The binder covers a surface of the Enterocin A immunity protein from Lactobacillus that is made up of helices, their adjoining loops and the tail at the end of the chain. The structures here come from modeling, so every effect on binding is a prediction rather than a measurement.

Target sequence: MEYQEYISLLEAFRLSLTAENDPNIVQIVEQINETVANLKTGKYHAVALTSQLFDVVSLVENLMAFNDLKLNAFQSKVWNKLRDATYQRYTKDGNLLNFIPFP

Starting minibinder sequence: PPRTPEERAERRRLIEERVKEFGRRFGRQLAADFPDARPVTEPPEEIDRFLDRAERILDAEGPDAVRRFAVPNNRIARALAQ

Modelled complex:
């Protein structure tokens, strides 16, 4: 059921992205489709599932930061649900960063 | 006091080294959890933008913020580590 919940969030976000002429939106939709297809295989567990979800989340965050991506109110609501669900996995898998000292 | 150019260059090198270490750790865990994982590629300019942003986040928000930034960007960190 876990995969189906993530797939539902991803598809809801994809459907909210109706401005199909924007190169940023096209890129996000392509990543979502790839991620959904991967999740449907059932082969992506633990860190691999987290990595698949963050391929979408990091893309959106980077487009917001560097490419002036702006989401409307509805898109933002759906985006926030996907982002928050994905970041809950970060706290579970975040031990990989423990004890890496940044200067 | 502001860092000298030499100190800043060394700090940037250490940031890159630490991101590489994270990329290696994430990559090893990914390979353990998904043996069919393929090597990743990223354009050099995207890697540079990531490192620039990591440096700015470290300056503005500190090490914990950089760690929070690195996990979502594990693909770029893995590419750098290769």
């Amino acid at each position: 059921m876990e995969y189906q919940e993530y797939i539902s969030l991803l598809e809801a976000f994809r459907l909210s992205l109706t401005a199909e002429n924007d190169p940023n939106i096209v890129q996000i939709v392509e990543q979502i489709n790839e991620t959904v297809a991967n999740l449907k295989t059932g082969k992506y567990h633990a860190v691999a599932l987290t990595s698949q979800l963050f391929d979408v989340v990091s893309l959106v965050e980077n487009l917001m930061a560097f490419n002036d991506l702006k989401l409307n109110a509805f898109q933002s609501k759906v985006w926030n649900k996907l982002r928050d669900a994905t970041y809950q996995r970060y706290t579970k898998d975040g031990n990989l960063l423990n004890f890496i000292p940044f200067p | 006091p502001p860092r000298t150019p030499e100190e800043r260059a060394e700090r940037r090198r250490l940031i890159e080294e630490r991101v590489k270490e994270f990329g290696r750790r994430f990559g090893r865990q990914l390979a353990a959890d998904f043996p069919d994982a393929r090597p990743v590629t990223e354009p050099p300019e995207e890697i540079d933008r990531f490192l620039d942003r990591a440096e700015r986040i470290l300056d503005a928000e500190g090490p914990d913020a950089v760690r929070r930034f690195a996990v979502p960007n594990n693909r770029i960190a893995r590419a750098l580590a290769q």

Each mutant is made from the current lead, initially this starting design, and compared with it. All mutations are in the binder.

Binder Val71 sits in helix 3 and has no assignable contacts, since the starting design cannot be placed reliably on the target. Does Val71Met leave predicted binding unchanged?

Result: No, predicted binding goes up sharply, and this mutant becomes the current lead. Met71 lies against the target's Tyr90, Asp93, Gly94 and Leu97. Methionine is longer and more flexible than valine, and probably anchors the binder by reaching a partly nonpolar patch.

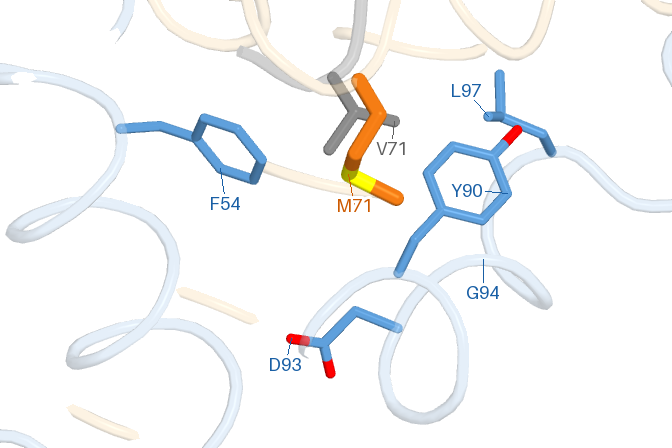
Val71Met beside target Phe54, Tyr90, Asp93, Gly94 and Leu97, with the old side chain in gray, the new one in orange and target residues in blue. Throughout, dashed lines are the polar contacts of just the one model drawn; a bond that most other predictions lack is treated as absent in the text.

Binder Arg53, in helix 2, just grazes the target's Ala65 and Phe66. If we make Arg53Gln, do we lose predicted affinity?

Result: Yes, predicted affinity falls steeply, and the binder no longer has a dependable position. So light a contact hardly explains the loss, though arginine's length or charge may matter.

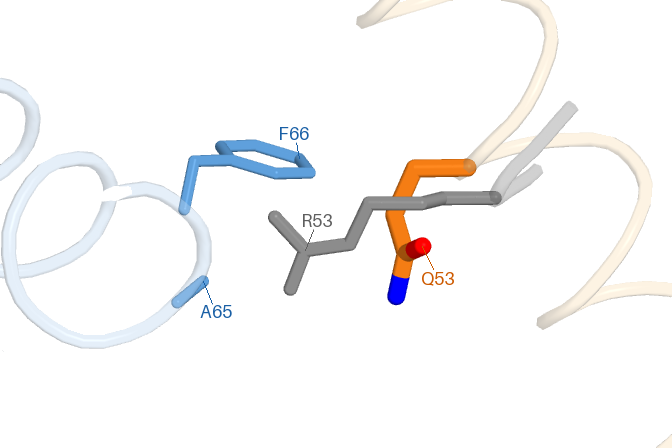
Arg53Gln near target Ala65 and Phe66.

In helix 1, binder Arg25 hydrogen bonds to the backbone of target Leu96 and Asn98 and rests against Ile100. Is modeled binding tighter or looser after Arg25Tyr?

Result: Much looser in the model, which leaves the binder's placement uncertain. Arginine can offer several hydrogen bond donors to exposed backbone carbonyls, and a stiff tyrosine ring probably cannot meet the target's tail in the same way.

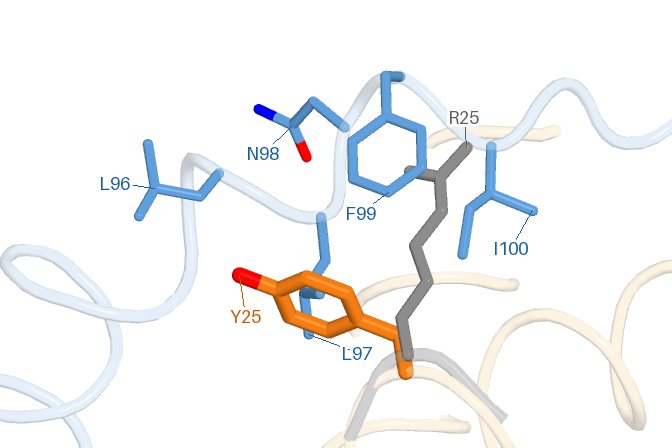
Arg25Tyr alongside the target stretch from Leu96 to Ile100.

Binder Arg53 still brushes target Ala65 and Phe66 from helix 2. Does the Arg53Trp mutant outperform the current lead in predicted binding?

Result: No, it is predicted to underperform badly, and no reliable complex emerges. An aromatic ring might seem a natural partner for target Phe66, but it fares poorly, as glutamine did. Both lack arginine's positive charge and long, flexible chain, which may be the common cause.

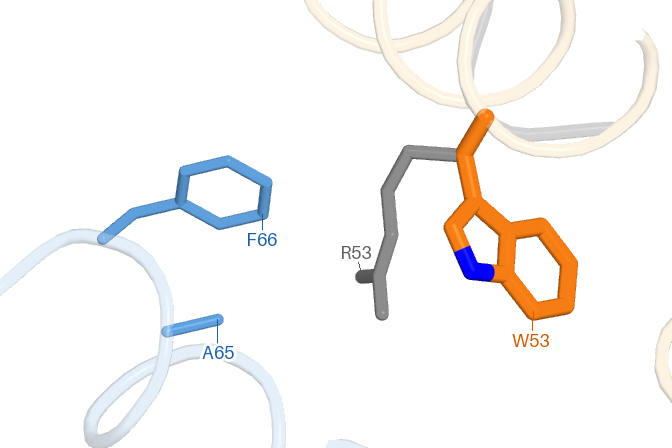
Arg53Trp laid onto the earlier design's pose, near target Ala65 and Phe66.

Binder Asn74, in helix 4, makes only glancing contact with target Ser51 and Phe54. Can you say whether Asn74Gln raises predicted binding?

Result: It does, by a large predicted margin, and this mutant becomes the current lead, carrying Met71 with it. Gln74 settles against target Ser51 and Phe54 and hydrogen bonds to Asp55. One extra methylene seems to bring the same amide group within reach of a partner. Elsewhere, binder Phe26 trades target Leu96 for Phe54 and Tyr90, binder Arg53 sits more firmly on target Ala65, and binder Arg68 lets go of target Tyr90.

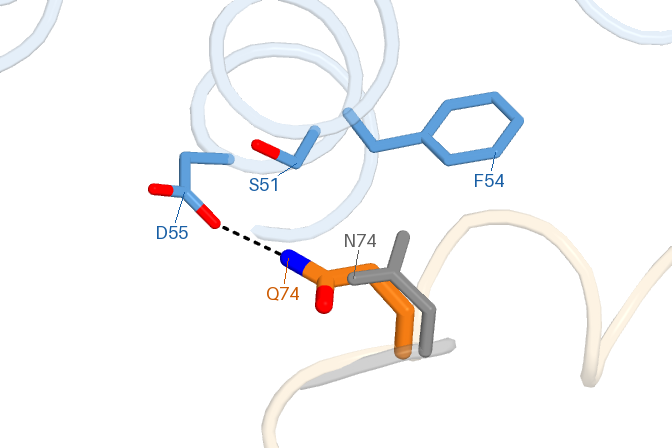
Asn74Gln with target Ser51, Phe54 and Asp55.

Binder Val19, in helix 1, rests against Phe102 in the target's tail. Does Val19Tyr leave predicted binding unchanged?

Result: No, predicted binding goes far down, and the binder cannot be placed with any certainty. Valine gives the target's ring a compact nonpolar surface to lie on, and tyrosine is probably too bulky for the space.

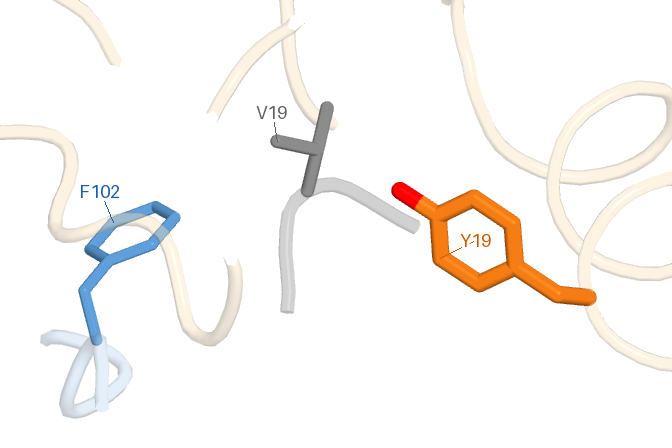
Val19Tyr laid onto the earlier design's pose, next to target Phe102.

In the current lead, binder Arg25 of helix 1 has no consistent contact with the target. If we make Arg25Pro, do we lose predicted affinity?

Result: Yes, predicted affinity falls heavily, and the docking becomes unreliable. Lost contacts cannot account for this. Proline lacks the backbone NH that a helix needs and may distort helix 1, although the tyrosine result suggests that arginine itself also has value here.

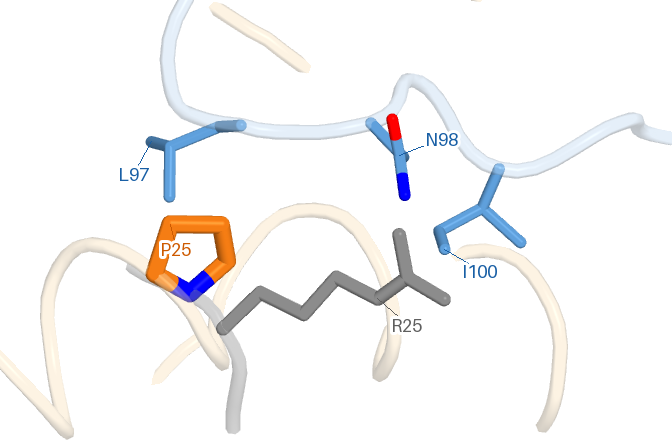
Arg25Pro laid onto the earlier design's pose, near target Leu97, Asn98 and Ile100.

Binder Pro72, in the loop between helices 3 and 4, nestles against target Phe54, Val57, Ser58 and Tyr87. Is modeled binding tighter or looser after Pro72Gly?

Result: Far looser in the model. Gly72 only skims target Ser51, Phe54, Asp55 and Ser58. Binder Phe26 loses target Phe54 and Tyr90, and binder Leu30 loses target Val47, while new contacts, such as binder Phe34 with target Lys43, do not compensate. Proline probably both fills a nonpolar hollow and stiffens the loop, and glycine can do neither.

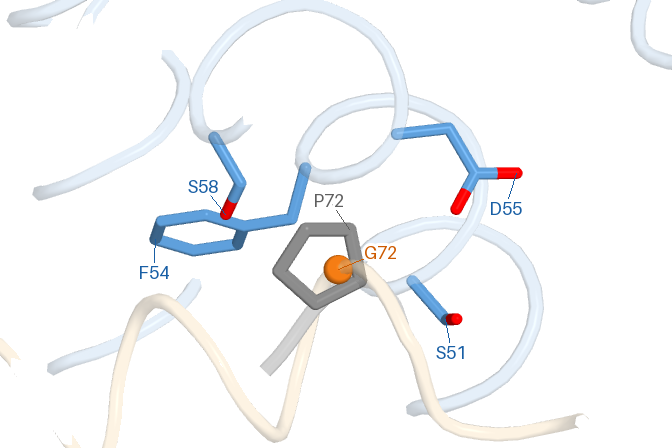
Pro72Gly, with the old binder laid onto the new pose, beside target Ser51, Phe54, Asp55 and Ser58.

Binder Arg75, in helix 4, lies against target Asp55. Does the Arg75Ser mutant outperform the current lead in predicted binding?

Result: No, it is predicted to underperform. Ser75 scarcely reaches target Asp55, and the mutant falls behind even though binder Ala70 picks up target Leu97 and binder Gln74 gains a hydrogen bond to target Ser51. A long, positive side chain likely suits the acidic aspartate better than a short, neutral one.

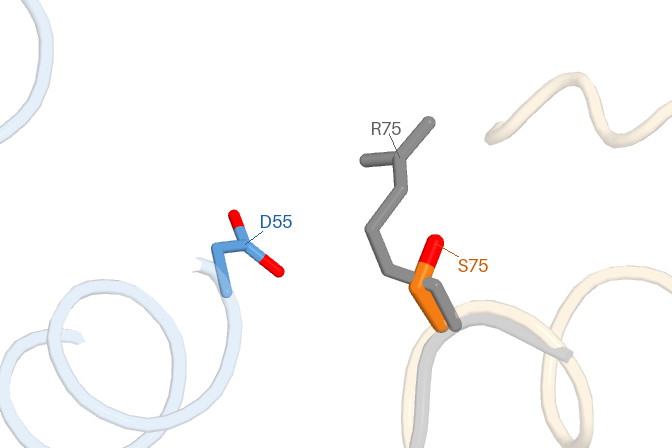
Arg75Ser next to target Asp55.

Binder Phe34, in the loop after helix 1, leans on target Tyr44 and Ala48. Can you say whether Phe34Ile raises predicted binding?

Result: It doesn't; it greatly lowers predicted binding and leaves the arrangement of the complex in doubt. Isoleucine is also hydrophobic, so shape is the likely issue: a branched chain offers less reach and no flat ring to set against the target's tyrosine.

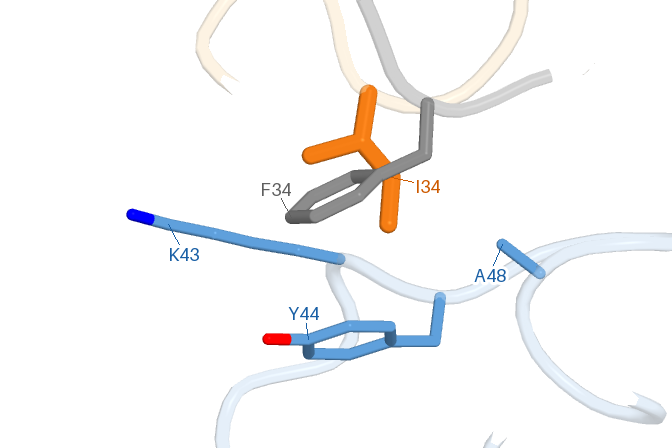
Phe34Ile near target Lys43, Tyr44 and Ala48.

Binder Pro63, at the start of helix 3, lightly touches target Phe102. Does Pro63Ile leave predicted binding unchanged?

Result: No, predicted binding drops a long way, with no trustworthy placement of the binder. That faint contact explains little. Proline often suits the first turn of a helix, so it may be holding the binder's own shape.

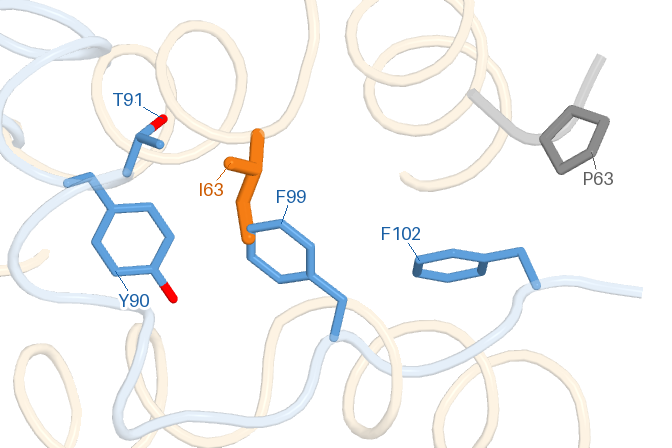
Pro63Ile laid onto the earlier design's pose, with target Tyr90, Thr91, Phe99 and Phe102.

Binder Phe69, in helix 3, has only a marginal contact with target Asn62. If we make Phe69Met, do we lose predicted affinity?

Result: Yes, predicted affinity falls markedly. Met69 has no lasting contact with the target, and the binder shifts: its Arg11 and Ile15 leave target Pro103, and its Val19 leaves target Phe102. These distant losses suggest that the phenyl ring helps keep the binder's helices in position.

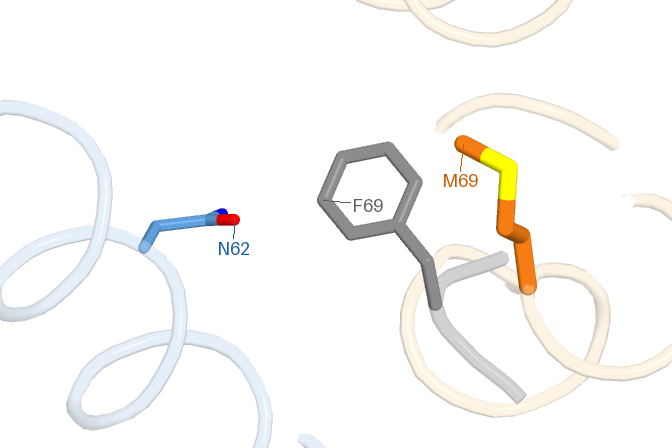
Phe69Met near target Asn62.

Binder Asp36, in the loop after helix 1, makes no regular contact with the target. Is modeled binding tighter or looser after Asp36Glu?

Result: Tighter in the model, and this mutant becomes the current lead, keeping Met71 and Gln74. Glu36 also has no steady partner on the target, so contacts do not explain the gain. The charge is the same, and the longer side chain may simply suit the loop better.

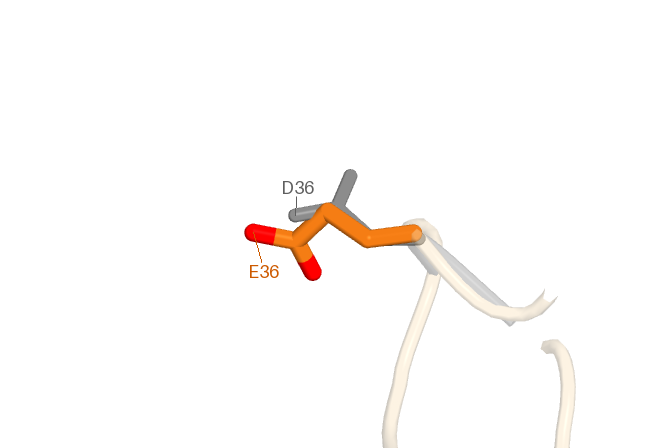
Asp36Glu, with no target residue close enough to be drawn.

Binder Asp33, at the end of helix 1, hydrogen bonds to the backbone of target Val47. Does the Asp33Glu mutant outperform the current lead in predicted binding?

Result: No, it is predicted to underperform by a wide margin. Glu33 keeps the hydrogen bond and adds packing against target Val47, and binder Gln74 gains a hydrogen bond to target Ser51. However, binder Gln29 loses target Leu96, and binder Arg75 loses target Asp55. Making the same backbone bond with a longer side chain may nudge the binder out of register.

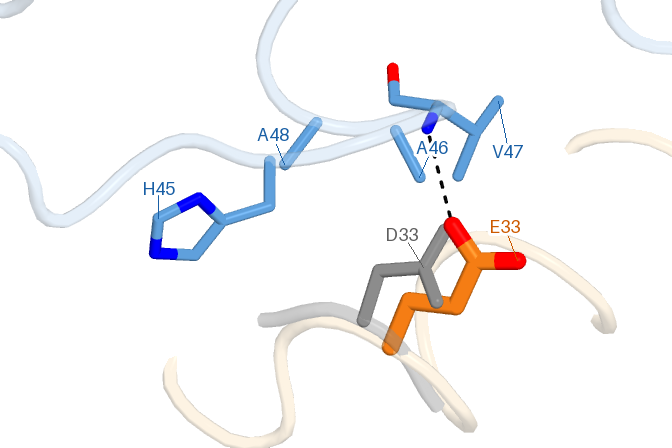
Asp33Glu beside target His45, Ala46, Val47 and Ala48.

Binder Phe22, in helix 1, presses against target Leu96 and Leu97. Can you say whether Phe22Glu raises predicted binding?

Result: It doesn't; it lowers predicted binding severely, and the model finds no convincing fit. Glutamate removes a broad nonpolar surface and would put a charge against leucines, where shedding water is likely to be costly.

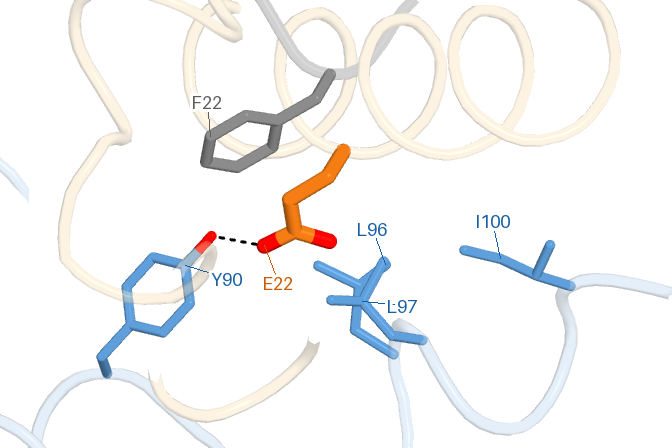
Phe22Glu with target Tyr90, Leu96, Leu97 and Ile100.

With Glu36 now in place, the binder's loop residue Pro72 still sits against target Phe54, Val57, Ser58 and Tyr87. Does Pro72Gly leave predicted binding unchanged in this setting?

Result: No, predicted binding again goes down sharply. Gly72 merely brushes target Phe54, Asp55 and Ser58. Binder Phe22 slides from target Leu96 to Ile100, and there are other new contacts, but binder Phe26 once more loses target Phe54 and Tyr90. The repeated loss suggests that proline helps seat its neighbors as well as itself.

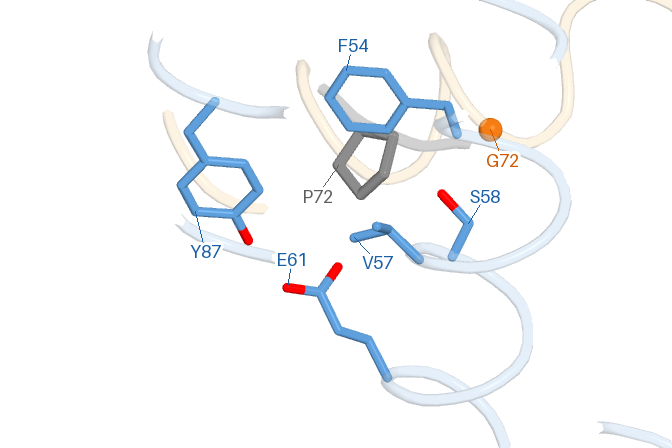
Pro72Gly with target Phe54, Val57, Ser58, Glu61 and Tyr87.

Binder Leu58, in helix 2, lies against the target's last residue, Pro103. If we make Leu58Ala, do we lose predicted affinity?

Result: Yes, predicted affinity falls. Ala58 keeps no steady hold on the target, probably because a methyl group is too short to reach the proline ring. Other contacts rearrange: binder Phe26 swaps target Phe54 for Leu97, for example, and binder Pro63 moves closer to target Phe102.

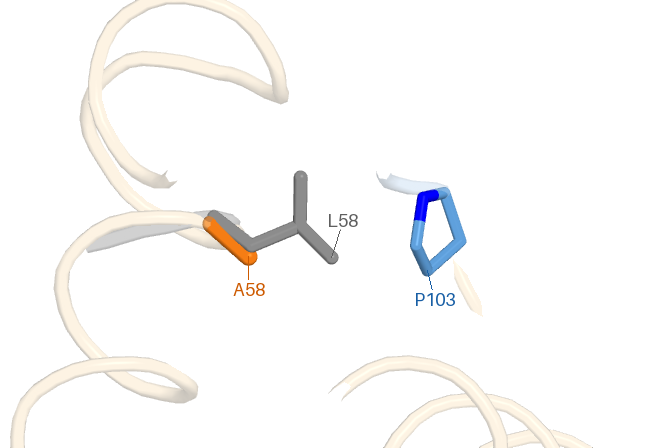
Leu58Ala next to target Pro103.

Binder Glu16, in helix 1, has no persistent partner on the target. Is modeled binding tighter or looser after Glu16Arg?

Result: Much looser in the model, and the binder's position becomes uncertain. Interface contacts offer no explanation. Reversing a charge in an already arginine-rich helix might upset the binder's internal electrostatics.

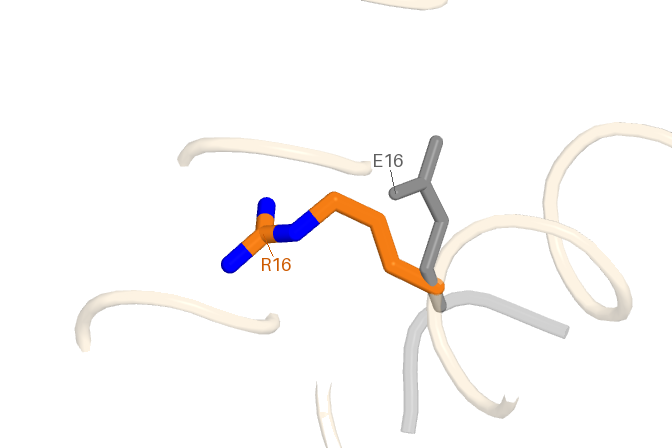
Glu16Arg laid onto the earlier design's pose, with no target residue close enough to be drawn.

Binder Phe69, in helix 3, still only grazes target Asn62. Does the Phe69His mutant outperform the current lead in predicted binding?

Result: No, it is predicted to underperform greatly, and no dependable complex forms. Histidine keeps a ring but is smaller and more polar, while methionine was nonpolar but had no ring. Together they suggest that this position needs a large hydrophobic ring, perhaps to support the fold.

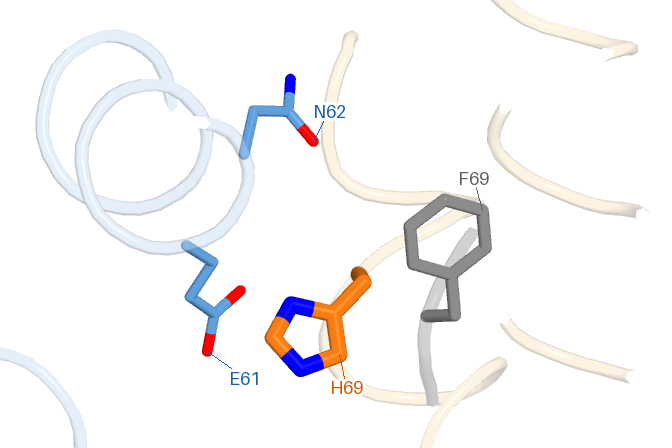
Phe69His near target Glu61 and Asn62.

The best design overall carries Val71Met, Asn74Gln and Asp36Glu. It is predicted to bind far better than the starting design, and its interface is modeled with confidence.

Final minibinder sequence: PPRTPEERAERRRLIEERVKEFGRRFGRQLAADFPEARPVTEPPEEIDRFLDRAERILDAEGPDAVRRFAMPNQRIARALAQ

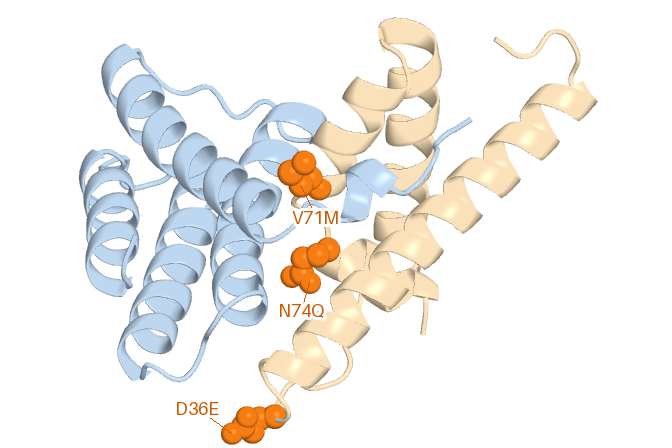
The whole final complex, with the target in pale blue, the binder in pale orange and the side chains that differ from the start as orange spheres.

For this target, the predictions favor a well-fitted nonpolar center. Binder Met71, Pro72 and Phe26 gather around target Phe54, Tyr87 and Tyr90, supplying flexible reach, a rigid ring and aromatic surface. Binder Phe22 covers target Leu96 and Leu97, and binder Phe34 meets target Tyr44 and Ala48. At the target's tail, the models favor the compact binder Val19 against Phe102 and the longer binder Leu58 against Pro103.

Around this center, they favor polar side chains of suitable length: binder Gln74 and Arg75 at target Asp55, and the short binder Asp33 at the backbone of target Val47. Arginine is preferred to the alternatives tried at binder positions 25 and 53, beside the target's tail and Phe66 respectively.

The predictions argue against placing charge on the target's leucines, crowding its Phe102, removing the ring at binder position 72 or putting proline within helix 1. They also favor keeping binder Glu16, Glu36, Pro63 and Phe69, which touch the target little or not at all but may maintain the shape that presents the rest of the interface.